Biochemist: This site offers a strand with backbone groups to hydrogen-bond, beside a hydrophobic patch and charged residues that water already serves well. How does one small protein satisfy them all? The target is a transposase IS200-like domain-containing protein from Nonlabens, and the design is an 83-residue minibinder.

The target sequence is MSRNFHQLHLHLVFVTKHRDHLINDQLEKSLYQHLWVKAHELELFPIAINGTKDHLHLLIGIPSTLSVASIVKNLKGSSSRFANDFMGNQDLFQWSRGYEAFTVSKKDIPMIKSYIRNQNDHHKKGSVKSDLEF

The starting binder is SLPLHLRVRTDEDQEDLVGDLITHGVAAFEAAKARGDLTTEEIMQRVVDAIREQIVKHRGSDDGATIEASLDGDTIEILVTLR

Computed backbone of the complex, before any changes:
């Protein structure tokens, strides 16, 4: 019996300051790649990342020996610095204060992963949920 | 199995507290489950107690903190709001 399956799974939502559209087309792919690589460097198990111009969703596995507070601080801090370096000005990119974190049961991982992957499709096409309710 | 849906939000820059509430809340949940002799309501209350302890540890009191706990079927739902 393996204990390697006892990981905390978190769905994290980071929102840009004032919901400004800071995650533009030029930054988007590089920012996601930075976070994916950073998560691996922190010994995490990234599962899905996607978002829109004003927020992103990240689904990650966290080994039980690691601090969630430290992990989130590192992810937000390193990505903000990366985005500012990418944009050439250290004050252009900021995350909003706080974040949202949701624990995800193992059985719900496929559903949350699918939800995250479809973020831009829903907003970009505008024909399913966002059209009708917003 | 018994799922825990723990959501933590804040209006302030309290990122260290949010992460610690997640970590300690989940740890309390797993420890209570591992006992094998607790009801779902008893497990939920232990999670709430652990969360309150961390809030008091970080802030000196639980003033301005709201912990909303409920059962949705077999899922423990806990929302923590920090002001």
């Amino acid at each position: 019996m393996s204990r390697n399956f006892h990981q905390l799974h978190l769905h994290l939502v980071f929102v840009t300051k004032h919901r400004d559209h800071l995650i533009n087309d030029q930054l988007e792919k590089s920012l996601y790649q930075h976070l994916w690589v950073k998560a691996h460097e922190l010994e995490l198990f990234p599962i899905a990342i996607n978002g829109t111009k004003d927020h992103l969703h990240l689904l990650i596995g966290i080994p039980s020996t690691l601090s969630v507070a430290s992990i989130v601080k590192n992810l937000k801090g390193s990505s903000s610095r990366f985005a500012n370096d990418f944009m050439g000005n250290q004050d252009l990119f900021q995350w909003s204060r706080g974040y949202e974190a949701f624990t995800v049961s193992k059985k719900d991982i496929p559903m949350i992963k699918s939800y995250i992957r479809n973020q831009n499709d829903h907003h970009k096409k505008g024909s399913v949920k966002s059209d009708l309710e917003f | 199995s018994l799922p825990l849906h723990l959501r933590v939000r804040t209006d302030e820059d309290q990122e260290d507290l949010v992460g610690d509430l997640i970590t300690h809340g989940v740890a309390a949940f797993e420890a209570a489950k591992a006992r094998g002799d607790l009801t779902t309501e008893e497990i939920m209350q232990r999670v709430v107690d652990a969360i309150r302890e961390q809030i008091v540890k970080h802030r000196g009191s639980d003033d301005g903190a709201t912990i909303e706990a409920s059962l949705d079927g077999d899922t423990i739902e806990i929302l923590v709001t920090l002001r």

Structural biologist: Every structure and binding effect here is computed rather than measured. At the start, the binder's first strand runs along target Glu100 to Thr103, while its first helix lies against target Leu8, Leu10 and Tyr99. Each trial mutates the best design so far, the template, and is compared with it.

Biochemist: Binder Pro3, early in the first strand, only grazes target Ser105. Does Pro3 to Asn help or hurt?

Structural biologist: It helps predicted binding, and this becomes the template. Asn3 rests against target Ser105 and Lys107, and contacts shift elsewhere: binder Ile22, for instance, trades target Ala101 for Leu8. Removing proline's rigid ring may let the strand settle against these polar neighbors.

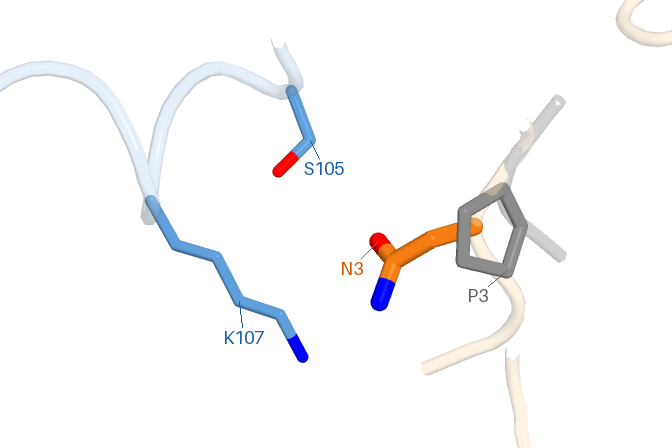
Pro3 to Asn, with the old side chain gray, the new one orange, and target Ser105 and Lys107 blue. In every panel, a dashed line is a polar contact in that particular model; a bond that most other predictions lack is treated as absent in the text.

Biochemist: Binder Glu30, in the first helix, touches target His6. Does Glu30 to Gln reduce binding?

Structural biologist: No, predicted binding holds, and the template stays. Gln30 has no steady target contact, suggesting that neither the charge nor the histidine contact matters much.

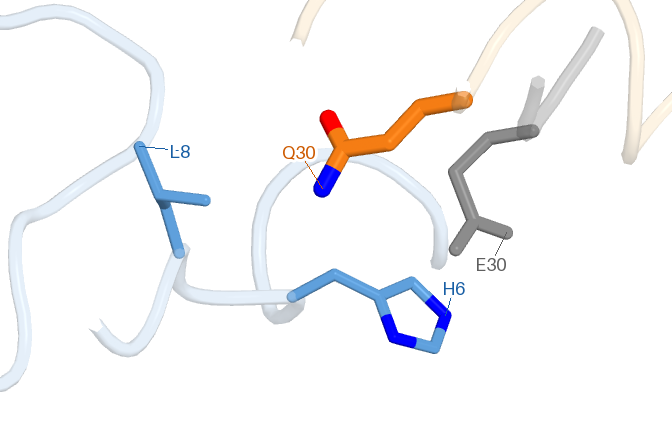
Glu30 to Gln, with target His6 and Leu8.

Biochemist: Next come Leu4 to Lys, Arg7 to Lys and Ile22 to Met. Leu4's backbone hydrogen-bonds to target Thr103. Arg7 forms a salt bridge with target Glu100 and lies against Phe102 and Phe134, while Ile22 meets target Leu8 and Leu10. Is this variant predicted to strengthen or weaken binding?

Structural biologist: To weaken it greatly, leaving no reliable bound arrangement. Lysine keeps arginine's charge but lacks its flat guanidinium group, and methionine is floppier than isoleucine. Any of the three mutations could be responsible.

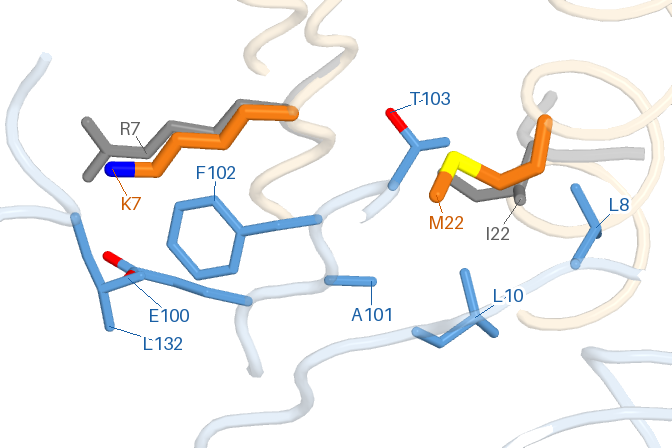
Arg7 to Lys and Ile22 to Met, with target Leu8, Leu10, Glu100 and Phe102.

Biochemist: Binder Leu6 pairs backbones with target Thr103 and nestles against it. I'd welcome your opinion on whether Leu6 to Lys pushes affinity up or down.

Structural biologist: Far down in the prediction, and the binder can't be placed with confidence. Lysine could make the same backbone bonds, so leucine's nonpolar shape probably helps seat the strand.

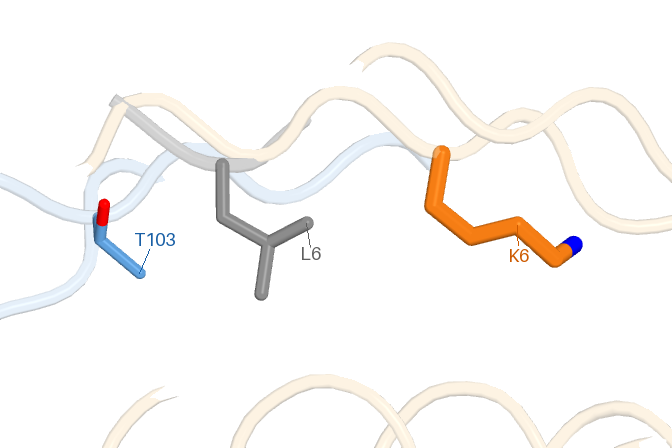
Leu6 to Lys, overlaid on the template's pose, with target Thr103.

Biochemist: Take Arg7 to Met with Glu30 to Gln, where the old residues meet target Glu100, Phe102 and Phe134, and His6, respectively. Does the pair help or hurt?

Structural biologist: It hurts predicted binding badly, and no dependable complex emerges. Glu30 to Gln alone is neutral, which points to position 7. Methionine could still touch aromatic rings but cannot form the salt bridge.

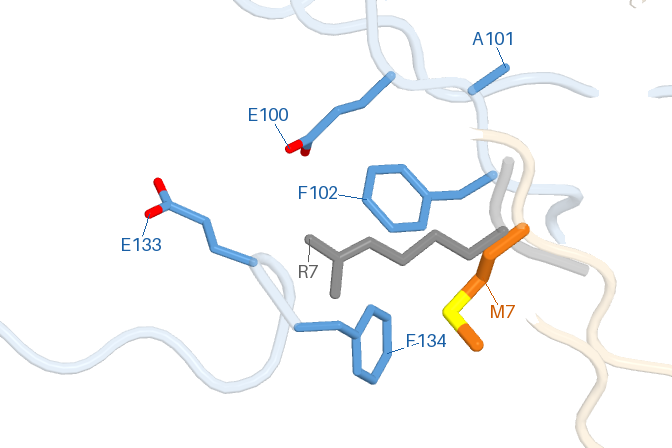
Arg7 to Met, with target Glu100, Phe102 and Phe134.

Biochemist: Now Asp11 to Trp, Glu15 to Trp and Gly19 to Phe. Asp11, in a loop, brushes target Arg97. In the helix, Glu15 contacts target Val72 and Tyr99 and pairs with Lys76's charge, while Gly19 skims target Val68, Ala69 and Tyr99. Do these reduce binding?

Structural biologist: Yes, predicted binding falls steeply, with no trustworthy pose. Three large rings may crowd the interface, particularly where glycine has no side chain, but their effects can't be separated.

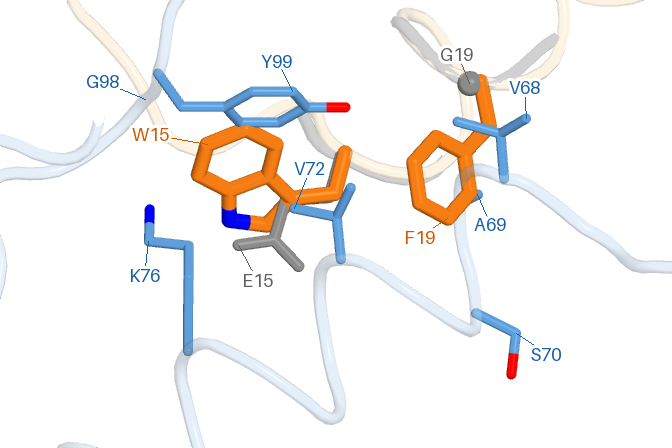
Glu15 to Trp and Gly19 to Phe, overlaid on the template's pose, with target Val68, Ala69, Val72, Lys76 and Tyr99.

Biochemist: Consider Glu12 to Ser, Glu15 to Val and Arg59 to Leu. Loop residue Glu12 grazes target Arg97 and Gly98, Glu15 has the contacts just described, and Arg59, in the second helix, has no steady ones. Is binding predicted to strengthen or weaken?

Structural biologist: To strengthen, and all three enter the template. Val15 gives up the salt bridge but fits against target Ala69, Val72, Lys73 and Tyr99. Ser12 remains marginal, and Leu59 makes no lasting contact. A compact hydrophobic residue plausibly suits that largely nonpolar patch, though valine's share isn't isolated.

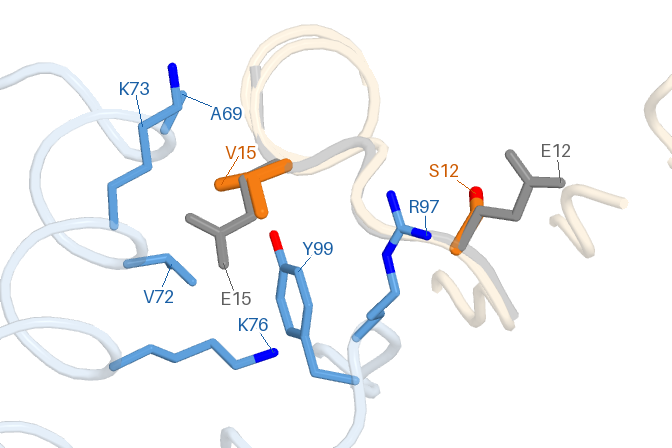
Glu15 to Val and Glu12 to Ser, with target Ala69, Val72, Lys73, Lys76, Arg97 and Tyr99.

Biochemist: Binder Ala31, in the first helix, has no persistent target contact. In your opinion, does Ala31 to Arg push affinity up or down?

Structural biologist: Neither direction, it seems from the prediction, so the template stands. Arg31 finds no steady partner on the target either, which probably explains it.

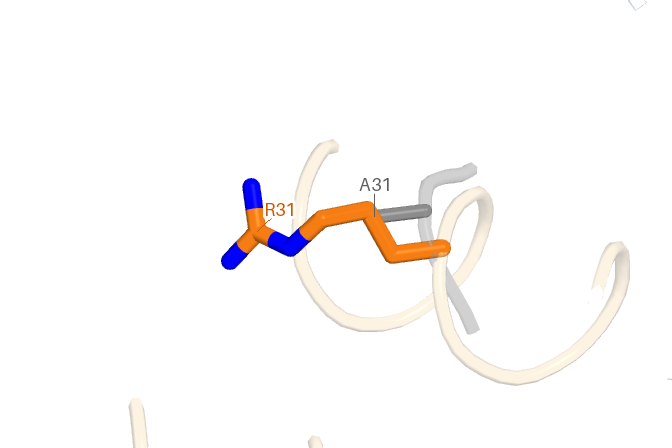
Ala31 to Arg, with no target residue near enough to draw.

Biochemist: Binder Ser12 lightly touches target Arg97 and Gly98. Does Ser12 to Lys help or hurt?

Structural biologist: Neither, as modelled, and serine stays. Lysine touches them just as lightly, and binder Val26 slips off target Leu8 without evident cost. Position 12 seems too peripheral for charge to matter much.

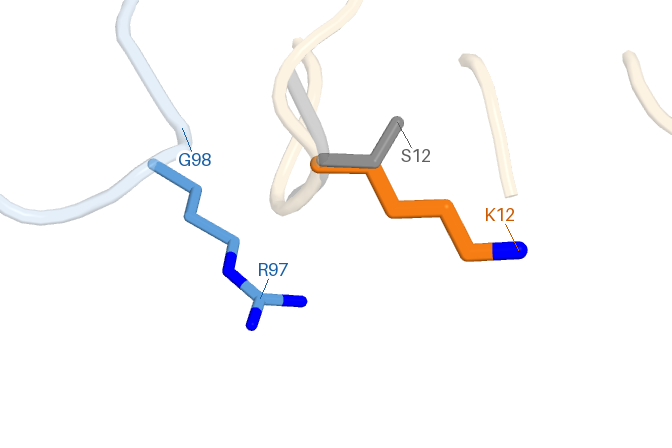
Ser12 to Lys, with target Arg97 and Gly98.

Biochemist: Back on the strand, Leu4 has its backbone bond to target Thr103, and binder Arg9 lies against target Glu100 in a salt bridge. Does Leu4 to Gln with Arg9 to Lys reduce binding?

Structural biologist: Yes, it reduces predicted binding. Gln4 loses the hydrogen bond, Lys9 touches Glu100 without the salt bridge, and binder Val26 leaves target Leu8. Lysine's shorter reach may matter, but so may the change at position 4.

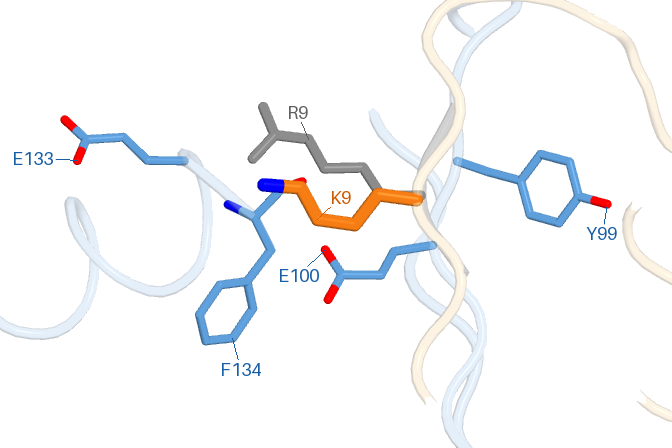
Arg9 to Lys, with target Tyr99, Glu100, Glu133 and Phe134.

Biochemist: Binder Leu6 and Thr10 pair backbones with target Thr103 and Tyr99, respectively. Is Leu6 to Phe with Thr10 to Leu predicted to strengthen or weaken binding?

Structural biologist: To weaken it severely, with no convincing placement left. Phenylalanine may not fit leucine's space, or losing threonine, whose branched shape favors strands, may loosen the pairing.

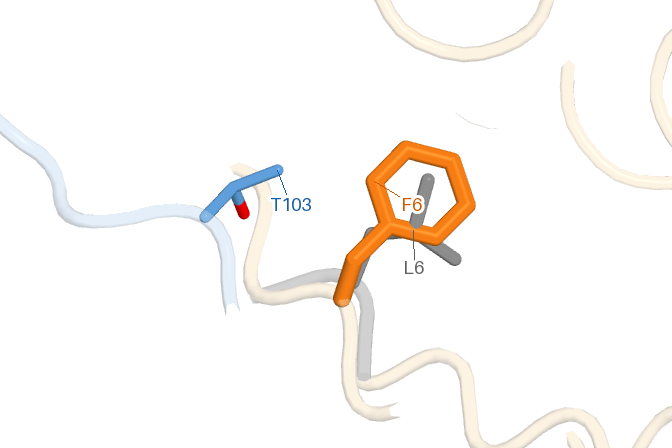
Leu6 to Phe, overlaid on the template's pose, with target Thr103.

Biochemist: What about Leu4 to Tyr, Val8 to Leu and Arg9 to Thr? Binder Val8 pairs backbones with target Ala101, and the other two bond to target Thr103 and Glu100. Would you expect affinity to go up or down?

Structural biologist: Down, by a large predicted margin. The binder's new Leu8 keeps the pairing, but Tyr4 hardly reaches Thr103, and Thr9 touches Glu100 with no salt bridge. Binder Asn3 and Val26 also lose target Ser105 and Leu8. As with the earlier mutations at 4 and 9, lost polar bonds are a plausible cause.

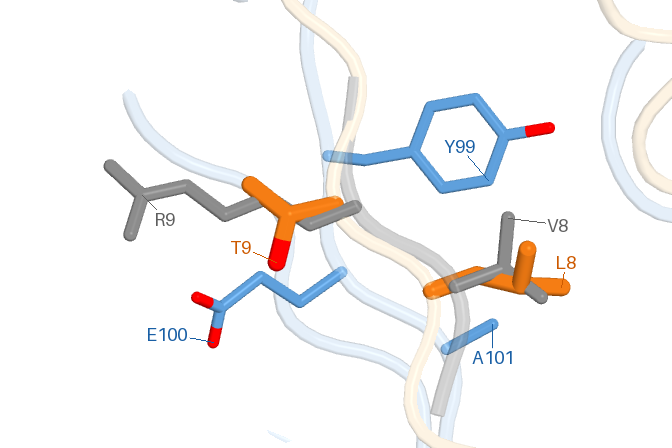
Val8 to Leu and Arg9 to Thr, with target Tyr99, Glu100 and Ala101.

Biochemist: In the template's first helix, Thr23 just brushes target Val68. Does Thr23 to Glu help or hurt?

Structural biologist: Neither, by prediction, so threonine stays. Glu23 leans on Val68 and hydrogen-bonds to its backbone. The added contacts don't explain the flat result; perhaps stripping water from a carboxylate offsets them.

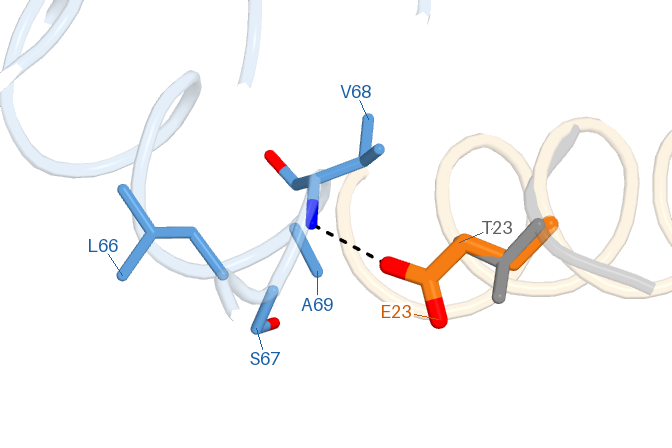
Thr23 to Glu, with target Leu66, Ser67, Val68 and Ala69.

Biochemist: Binder Asn3 now rests on target Ser105, and Asp11 grazes target Arg97 and Gly98. Does Asn3 to Gln with Asp11 to His reduce binding?

Structural biologist: No, it greatly increases predicted binding, and both join the template. Gln3 lies against target Lys107, while His11 stays at the fringe. Binder Asp16 loses its salt bridge to target Lys73, and Val26 its contact with target Leu8. Glutamine's extra reach may help, but neither mutation is isolated, and the contacts don't explain so large a gain.

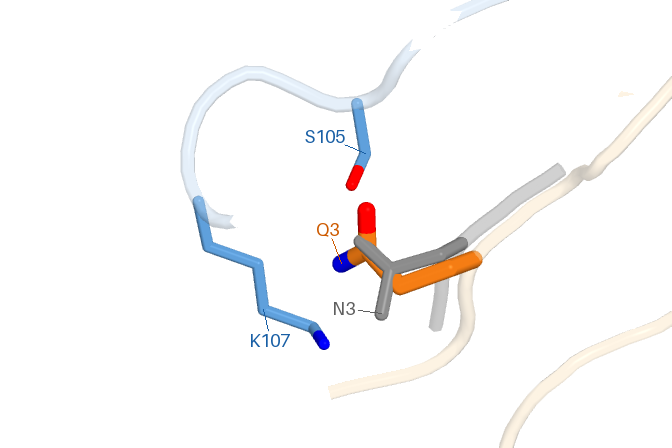
Asn3 to Gln, with target Ser105 and Lys107.

Biochemist: Take Val8 to Leu, Thr10 to Tyr and Asp13 to Tyr. Val8 pairs with target Ala101, Thr10 pairs with target Tyr99 and touches Gly98, and loop residue Asp13 skims target Arg97. Is the variant predicted to strengthen or weaken binding?

Structural biologist: To weaken it sharply, without a credible complex. Replacing two compact, strand-favoring residues with larger ones may disturb the pairing, though Tyr13 could contribute.

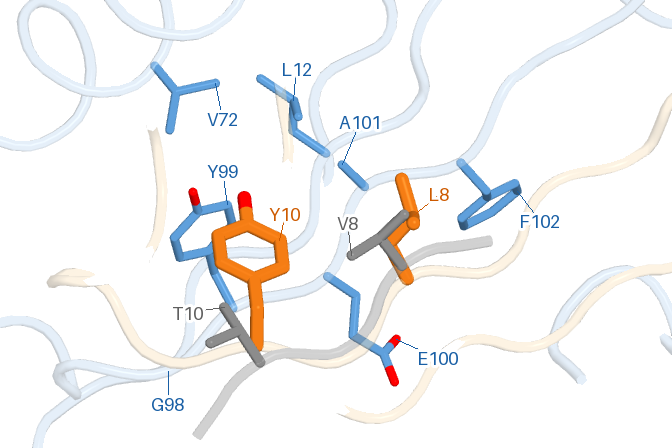
Thr10 to Tyr and Val8 to Leu, overlaid on the template's pose, with target Leu12, Val72 and Gly98 through Phe102.

Biochemist: Given those same Thr10 contacts, I'd welcome your view on whether Thr10 to Pro alone pushes affinity up or down.

Structural biologist: Far down, as computed. Pro10 still touches target Tyr99, but their backbone bond is gone. Other contacts shuffle, and a new salt bridge from binder Asp13 to target Arg97 doesn't compensate. Disturbed strand pairing again seems likely, since proline has no amide hydrogen and constrains the backbone.

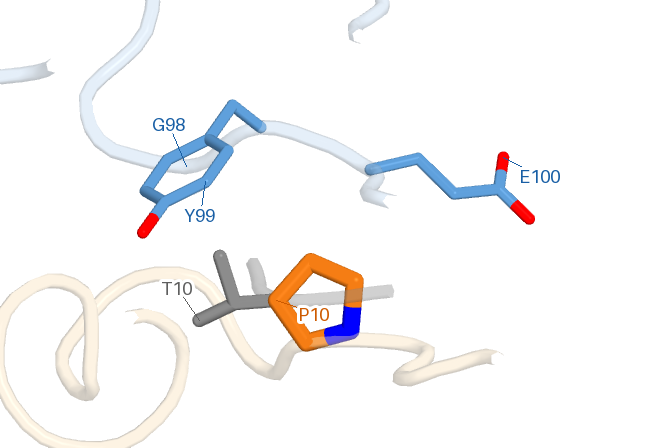
Thr10 to Pro, with target Gly98, Tyr99 and Glu100.

Biochemist: Which design comes out best overall?

Structural biologist: The template carrying Pro3 to Gln, Asp11 to His, Glu12 to Ser, Glu15 to Val and Arg59 to Leu. It is predicted to bind far better than the start, with a confidently modelled interface.

Its sequence is SLQLHLRVRTHSDQVDLVGDLITHGVAAFEAAKARGDLTTEEIMQRVVDAIREQIVKHLGSDDGATIEASLDGDTIEILVTLR

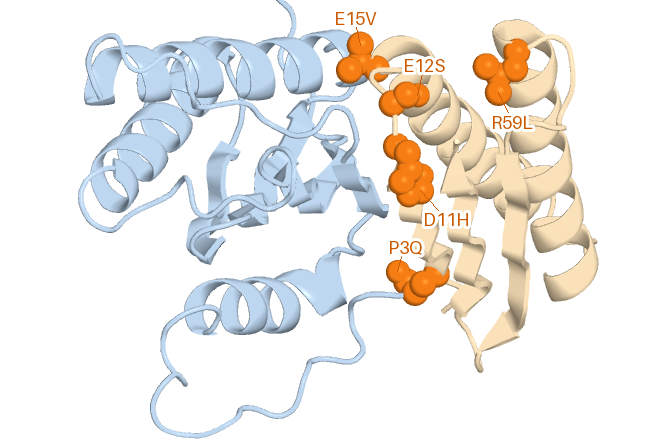
The final complex, with the target pale blue, the binder pale orange and side chains that differ from the start as orange spheres.

Biochemist: So what does this target want from a binder?

Structural biologist: The predictions favor a strand whose Leu6, Val8 and Thr10 pair with the backbone of target Thr103, Ala101 and Tyr99, with binder Leu4 also bonding to Thr103. They favor arginines at binder positions 7 and 9 for target Glu100, the former also covering target Phe102 and Phe134. Polar residues suit the strand's start, where Gln3 meets target Lys107 and His5 hydrogen-bonds to target Asp108.

On the binder's helix they favor modest hydrophobic side chains: Val15 and Val18 against target Tyr99, and Ile22 against target Leu8 and Leu10. Binder positions 12, 23, 30 and 31 tolerate the single mutations tried.

They argue against lysine at 6, proline at 10 and losing arginine at 7. Less certainly, because those mutations come in groups, they also disfavor replacing Leu4 or Arg9, enlarging the paired strand residues, and putting aromatic rings at 15 and 19.